The target is cytokinin riboside 5'-monophosphate phosphoribohydrolase from Mesangiospermae, possibly just one domain of it.

Target sequence: MARQADAFIALPGGYGTLEELLEVITWAQLGIHDKPVGLLNVDGYYNSLLSFIDKAVDEGFIAPSARHIIVSAQNAQELLSKLEV

Starting nanobody, numbered sequentially along the chain: QVQLQESGGGLVQPGGSLRLSCTASESIERILVMGWYRQISGKERELVARIYFGDGPTDYSDSVKGRFTITRDNTKNTVYLQMNSLKRGDTAVYYCNAHLGYRLRLRQIWGQGTQVTVSS

Predicted complex (target, then binder):
Amino acid sequence: MARQADAFIALPGGYGTLEELLEVITWAQLGIHDKPVGLLNVDGYYNSLLSFIDKAVDEGFIAPSARHIIVSAQNAQELLSKLEV
Amino acid sequence: QVQLQESGGGLVQPGGSLRLSCTASESIERILVMGWYRQISGKERELVARIYFGDGPTDYSDSVKGRFTITRDNTKNTVYLQMNSLKRGDTAVYYCNAHLGYRLRLRQIWGQGTQVTVSS
């Protein structure tokens, strides 16, 4: 449950990881949780996803405030620091 | 439910050494990072040292760099904090901490705390 987590972190993964990532982002947009959502971008694995999200913001499909739901970093040390965990 | 079992600590003279250990019980949750925080009386809990279970980097607070060393036993969910050249300012309750992951969920757990007293 979202209440039992301090944060959400997506490691490099496939469709299941992306499904859960988008789900927790949407929950944050709806106010269902207020936990930080992190994206562990090892070796730039998620660069294309982040670029797509930025384009969706530019095109008006994602609000600029919703873009800031995701915090990313290229390693776990930096990411955990940014999530304040 | 994951539990942290701490050992070590106690009373030591300035310049002395102590070694803390902390073991996480088995779980389906993956350990991402383990380490210690400390609470000096009258202050907020602060990071001392932690080690990341993936690629193994470490974080140390500036106040302990060069004196404390955190290590991991690769065959167990155990970390050790070797505390050398202890100073009176290191007196605190030391709490083991772990970040646990399951799917995308990340949560923290804390040990009971271990008193370390540096006094002559």

All structures and changes in binding described here are computational predictions, and none has been checked by experiment.

## Mutant 1

The starting nanobody, the first incumbent, receives Arg30→Lys + Arg50→Ser + Leu106→Glu. Arg30 in CDR1 grazes target Leu11, and Arg50 in CDR2 grazes target Leu80 and Val85. Leu106 in CDR3 rests against target Ala7 and Ile9, with backbone hydrogen bonds to Asp6 and Ala7.

Predicted affinity is much lower, and the complex cannot be modelled reliably. A carboxylate in the nonpolar site of Leu106 is a plausible cause, though the other mutations may contribute.

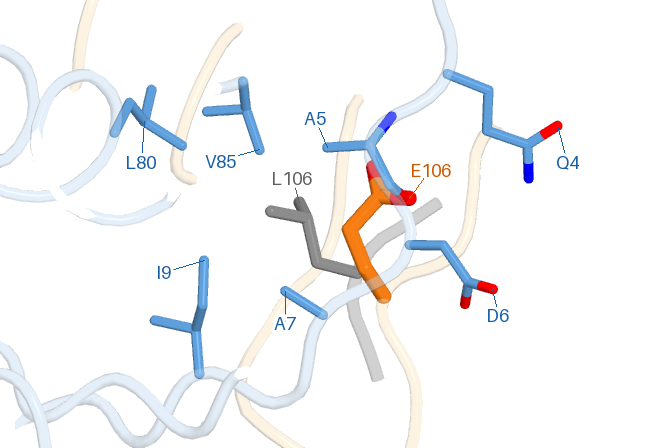
Leu106→Glu near target Ala7, Ile9 and Val85, with the old side chain gray, the new one orange and target residues blue. Each close-up shows one of several predicted models, with close polar atoms joined by dashes; some don't hold up in repeat predictions, and the text doesn't count them.

## Mutant 2

Tyr52→Thr + Thr58→Tyr alters CDR2. Tyr52 lies against the target helix carrying Ala76, Gln77 and Leu80, while the backbone of Thr58 hydrogen-bonds to Gln77.

This pair lowers predicted affinity and leaves the binding mode uncertain. Threonine may be too small to cover the helix as the ring does, but its effect cannot be separated from the added bulk at 58.

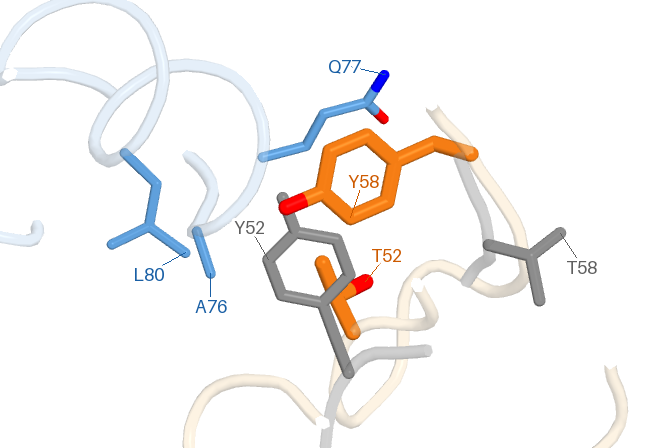
Tyr52→Thr + Thr58→Tyr beside target Ala76, Gln77 and Leu80.

## Mutant 3

Tyr52→Phe removes only the hydroxyl from the ring that meets target Ala76, Gln77 and Leu80.

Predicted affinity is higher, and this mutant becomes the incumbent. Phe52 keeps the same partners, so the contacts alone do not explain the gain. Possibly the hydroxyl was costly to strip of water against a largely nonpolar patch.

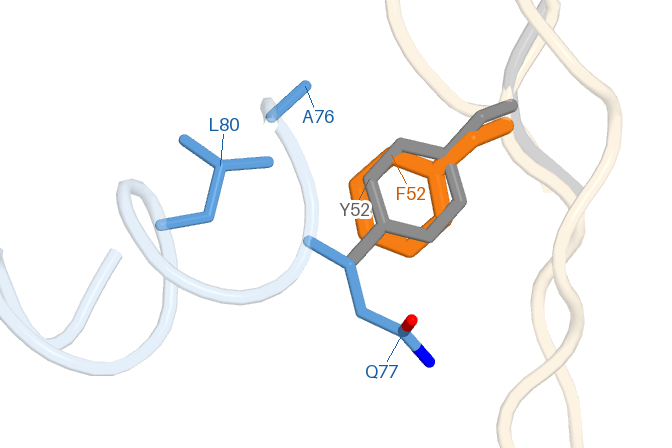
Tyr52→Phe beside target Ala76, Gln77 and Leu80.

## Mutant 4

Leu104→Tyr changes a central CDR3 residue. The leucine sits between target strand residues Ile9 and Ala10 and helix residues Thr17, Glu20 and Leu21, and its backbone hydrogen-bonds to that of Ile9.

The result is a much lower predicted affinity, with no dependable model of the complex. The space between strand and helix probably cannot accommodate a long, rigid ring with a polar tip.

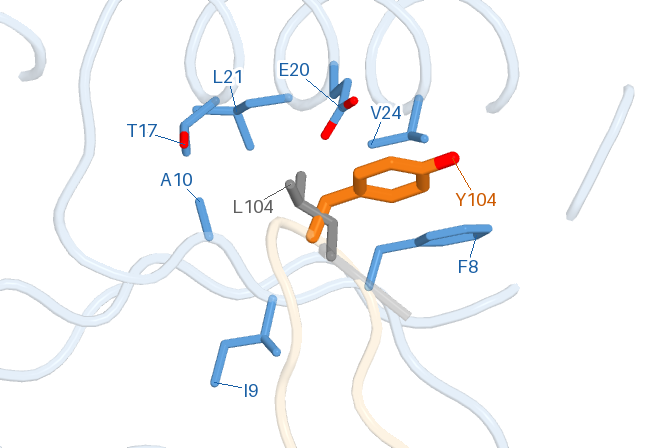
Leu104→Tyr among target Ile9, Ala10, Thr17, Glu20 and Leu21.

## Mutant 5

Leu104→Tyr + Arg107→Gln pairs the same mutation, between the target's strand and helix, with another in CDR3. Arg107 only skims the target loop from Arg3 to Asp6.

Predicted affinity is far below the incumbent's, and the binder's placement is unresolved. Tyr104 does this by itself, so little is learned about Gln107 except that it offers no rescue.

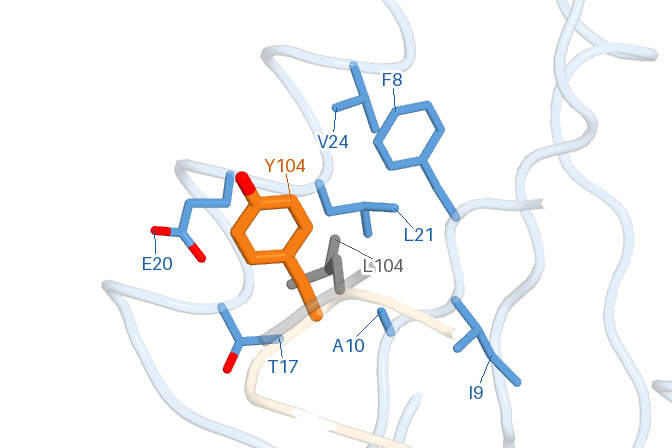
Leu104→Tyr near target Phe8, Ile9, Glu20 and Leu21.

## Mutant 6

In Phe52→Leu + Arg107→Phe, the outgoing ring covers target Ala76, Gln77 and Leu80, and the outgoing arginine has slight contact with the target's N-terminal loop.

The mutant has much lower predicted affinity and no trustworthy bound structure. Leucine keeps position 52 hydrophobic but lacks a flat face, which may matter against this helix. Phe107 could also be responsible.

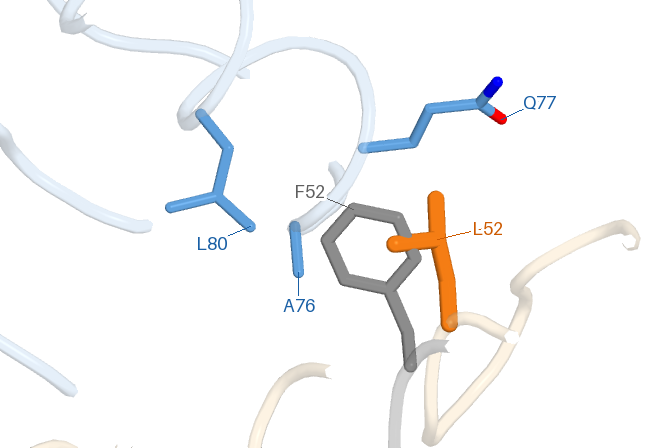
Phe52→Leu beside target Ala76, Gln77 and Leu80.

## Mutant 7

Arg30→Lys + Leu104→Phe + Leu106→Met replaces a marginal neighbour of target Leu11 and both CDR3 leucines. Leu104 reaches target Ala10, Glu20 and Leu21, Leu106 meets Ala7, and both touch Ile9.

Predicted affinity drops far lower, and no clear binding mode emerges. Phe104 may crowd its site as tyrosine seems to, suggesting that hydrophobicity is not enough there, although this mutant does not isolate it.

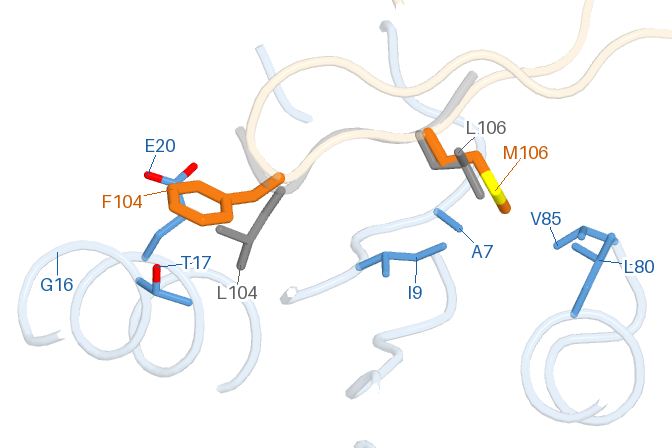
Leu104→Phe + Leu106→Met near target Ala7, Ile9, Thr17 and Glu20.

## Mutant 8

The mutations are Glu29→Asp + Arg50→Lys + Arg103→Thr + Arg107→Gln. Glu29 in CDR1 has no consistent partner, Arg50 brushes target Ser81 and Val85, and Arg107 skims the target's N-terminal loop. Arg103 in CDR3 lies against target Glu20 and forms a salt bridge with it.

Together they give a much lower predicted affinity, without a reliable model. Threonine is short and uncharged and cannot make that salt bridge, so it is the leading suspect.

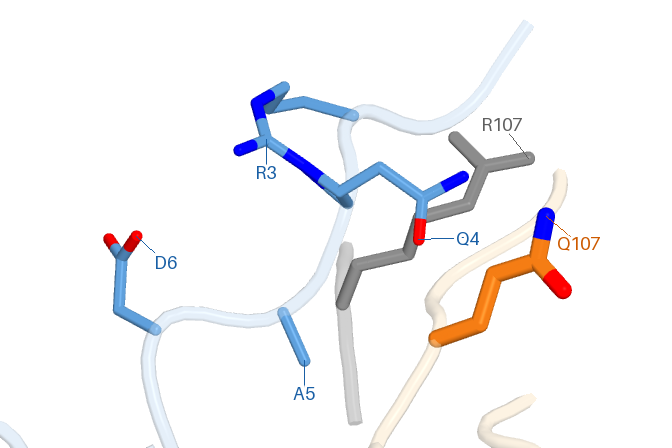
Arg107→Gln beside target Arg3, Gln4, Ala5 and Asp6.

## Mutant 9

Phe52→Trp + Asp59→Glu + Leu106→Tyr enlarges three contact residues. Phe52 covers the target helix at Ala76, Gln77 and Leu80, Asp59 in CDR2 hydrogen-bonds to Gln77, and Leu106 rests on target Ala7 and Ile9.

Predicted affinity is much lower, with the arrangement of the complex in doubt. Crowding at 52 or 106 is plausible, but no single mutation can be blamed.

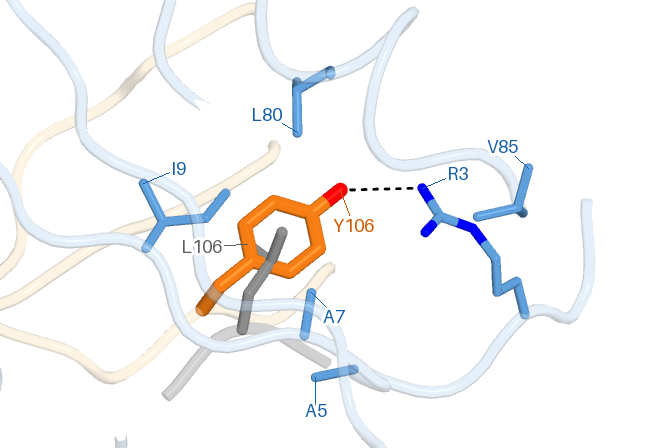
Leu106→Tyr near target Ala5, Ala7, Ile9 and Val85.

## Mutant 10

Asp59→Glu + Leu104→Tyr + Arg107→Lys makes two charge-preserving swaps and adds a ring. Asp59 bonds to target Gln77, Leu104 nestles between target Ile9 and Leu21, and Arg107 lightly contacts the target's N-terminal loop.

Here too predicted affinity is far lower, and the model is unreliable. Tyr104 is sufficient to account for this and masks any effect of the conservative swaps.

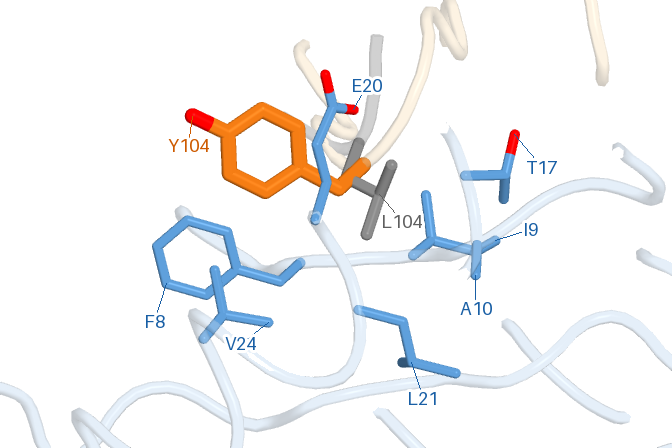
Leu104→Tyr among target Ile9, Ala10, Glu20, Leu21 and Val24.

## Mutant 11

Arg30→Thr + Gly101→Ala acts on CDR1 and CDR3. Arg30 only grazes target Leu11, and Gly101 has no lasting contact.

The predicted affinity comes out higher, and both mutations enter the incumbent. Thr30 and Ala101 now sit against target Leu11, and binder His99 gains contact with target Leu80. The hydrogen bond from Thr58 to target Gln77 is lost, and Asp59 lies less closely against that glutamine. Each new side chain offers a methyl group, which probably suits a leucine neighbour, though their separate contributions are unknown.

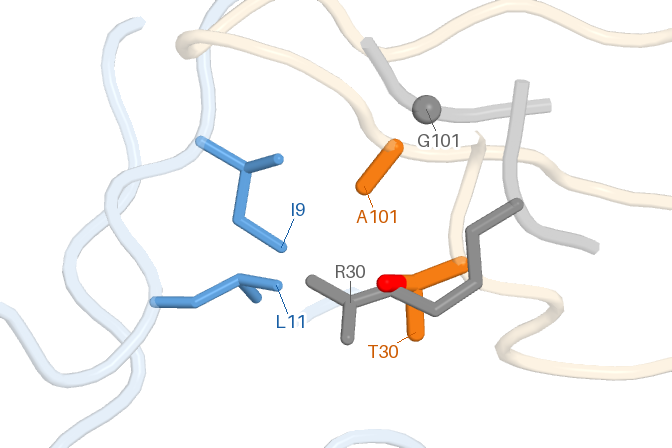
Arg30→Thr + Gly101→Ala beside target Ile9 and Leu11.

## Mutant 12

Leu32→Ala + Phe52→Gly trims two hydrophobic residues. Leu32 in CDR1 lightly touches target Ile9 and Leu11, while Phe52 covers target Ala76, Gln77 and Leu80.

Predicted affinity is much lower. Ala32 and Gly52 make only glancing contact, with target Ala76 and Gln77 respectively. Binder Val33, Arg50 and Phe53 find new partners, while Asp59, His99 and Arg105 lose their links to target Gln77, Val85 and Ala5. The binder appears to shift, perhaps to fill the gap left by the ring.

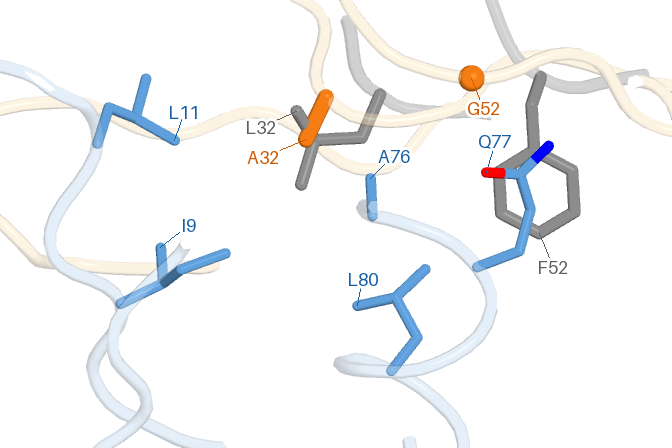
Leu32→Ala + Phe52→Gly near target Ile9, Leu11, Ala76, Gln77 and Leu80.

## Mutant 13

Gly54→Asp adds a side chain at a CDR2 position with no steady contact.

Predicted affinity is essentially unchanged, so the incumbent keeps its glycine. Asp54 hydrogen-bonds to the backbone of target Ala76, while binder Arg105 loses contact with target Phe8. The new bond may only repay that loss and the cost of taking a carboxylate out of water.

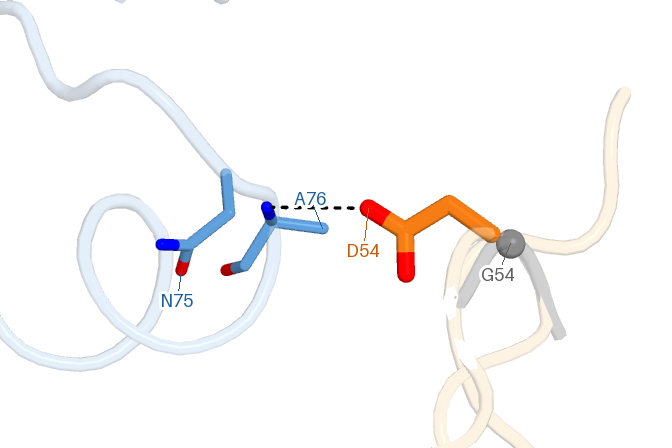
Gly54→Asp beside target Asn75 and Ala76.

## Mutant 14

Asp59→Tyr replaces the CDR2 residue that hydrogen-bonds to target Gln77.

This time predicted affinity is lower. Tyr59 finds no stable partner, and binder Pro57 also loses contact with Gln77. The ring seems to loosen this edge of the interface without adding anything in return.

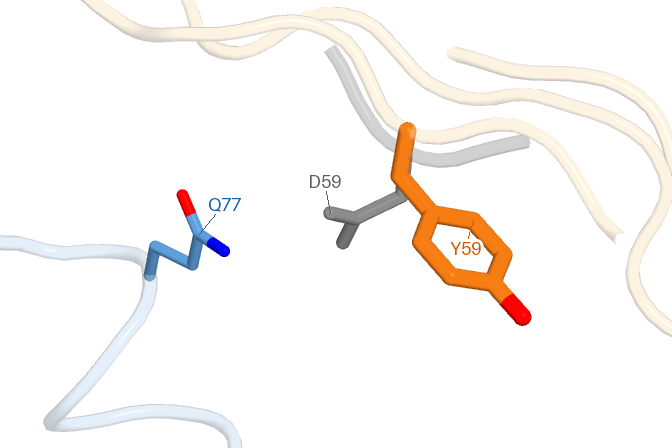
Asp59→Tyr near target Gln77.

## Mutant 15

This mutant carries Asp59→Leu + Leu104→Ile + Arg105→Tyr + Arg107→Asn. Asp59 bonds to target Gln77. In CDR3, Leu104 contacts target Ala10, Glu20 and Leu21, Arg105 lies on target Ala5 and Phe8, and Arg107 skims the N-terminal loop.

Predicted affinity is much lower, although all four new residues make contact. Leu59 touches target Gln77 without a hydrogen bond. Ile104 keeps the backbone bond to target Ile9 and reaches Phe8 and Val24 but loses Leu21. Tyr105 retains the arginine's partners, and Asn107 bonds to the backbone of target Asp6. These contacts do not explain so large a drop, though isoleucine's different branching may fit less well.

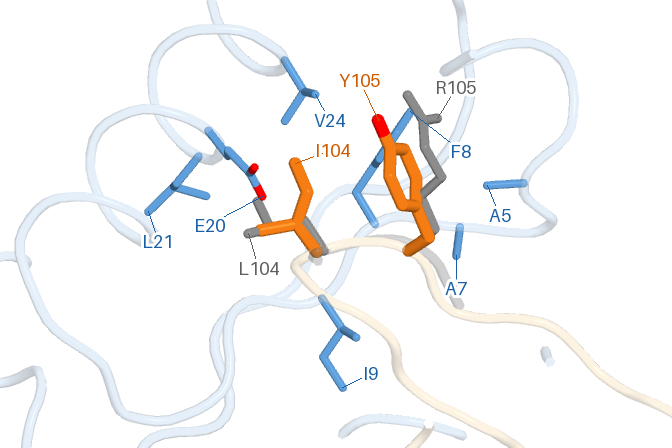
Leu104→Ile + Arg105→Tyr near target Ala5, Phe8, Ile9, Leu21 and Val24.

## Mutant 16

Gly54→Asp + Arg107→Trp + Gln108→Glu combines one CDR2 mutation with two in CDR3. Gly54 has no regular partner, Arg107 brushes target Arg3, Gln4 and Asp6, and the backbone of Gln108 hydrogen-bonds to Asp6.

With higher predicted affinity, this becomes the incumbent. Asp54 again bonds to the backbone of target Ala76. Trp107 lies against target Arg3 and Gln4, and Glu108 forms a salt bridge and a backbone hydrogen bond with Arg3. Binder Leu106 gains a backbone bond to target Ala5 and contact with Val85. Meanwhile Asp59 loses its bond to target Gln77, and His99 draws away from target Leu80 and Val85.

Since Asp54 alone makes little difference, the gain probably comes from the CDR3 pair, which removes a positive charge near target Arg3 and supplies a broad ring and a complementary acid.

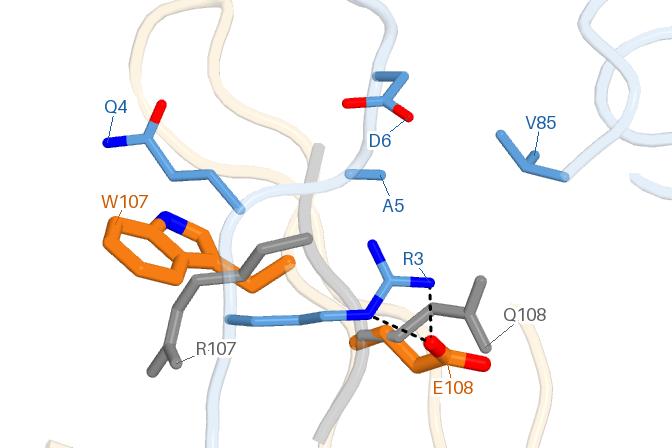
Arg107→Trp + Gln108→Glu beside target Arg3, Gln4, Ala5 and Asp6.

## Mutant 17

The mutations here are Glu29→Asp + Asp55→Asn + His99→Tyr + Leu106→Ile. Glu29 in CDR1 and Asp55 in CDR2 lack steady contacts, and His99 in CDR3 just reaches target Val85. Leu106 meets target Ala5, Ile9, Leu80 and Val85.

Predicted affinity is higher, and all four are kept. Asp29 still has no partner, and Asn55 grazes target Asn75. Tyr99 settles against target Val85, while Ile106 keeps the backbone bond to Ala5 and trades Leu80 for Ala7. Binder Asp54 and Leu104 close in on target Ala76 and Ile9 respectively, and Pro57 leaves Gln77. A better nonpolar fit around Val85 is a reasonable explanation, though no mutation is isolated.

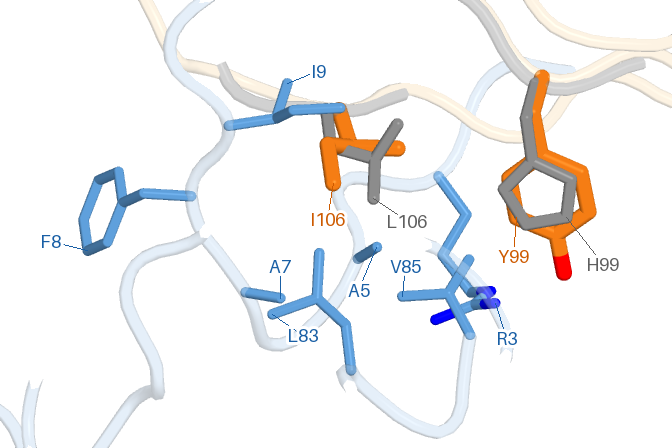
His99→Tyr + Leu106→Ile near target Ala5, Ala7, Ile9 and Val85.

## The resulting design

Mutant 17 is the best design overall, with a confidently modelled interface and much higher predicted affinity than the starting nanobody.

Final sequence: QVQLQESGGGLVQPGGSLRLSCTASESIDTILVMGWYRQISGKERELVARIFFDNGPTDYSDSVKGRFTITRDNTKNTVYLQMNSLKRGDTAVYYCNAYLAYRLRIWEIWGQGTQVTVSS

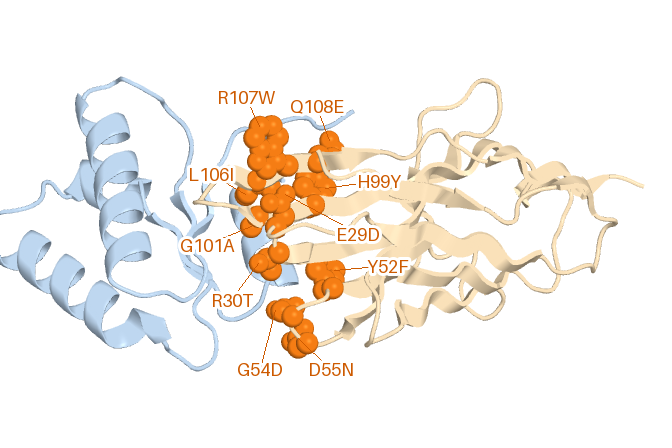
The final complex, with the target pale blue, the binder pale orange and side chains that differ from the start as orange spheres.

## What the target wants

The predictions favor a CDR3 that runs along the target from Arg3 to Ile9, held by backbone hydrogen bonds from binder positions 104, 106 and 108. They favor leucine at 104, between strand and helix, and leucine or isoleucine at 106. Arg103 pairs with target Glu20, and tryptophan at 107 with an acid at 108 suits target Arg3.

Around this core, the models prefer phenylalanine at binder position 52 against the Ala76 helix, small methyl-bearing residues at 30 and 101 against target Leu11, and tyrosine at 99 against target Val85. Most of these preferences, apart from Phe52, come from combined mutations.

The clearest things to avoid are tyrosine at 104 and, less severely, at 59, each of which lowers predicted affinity alone. Combined mutants also argue against phenylalanine or isoleucine at 104, a charge or ring at 106, shrinking or enlarging the ring at 52, and giving up the salt bridge at 103.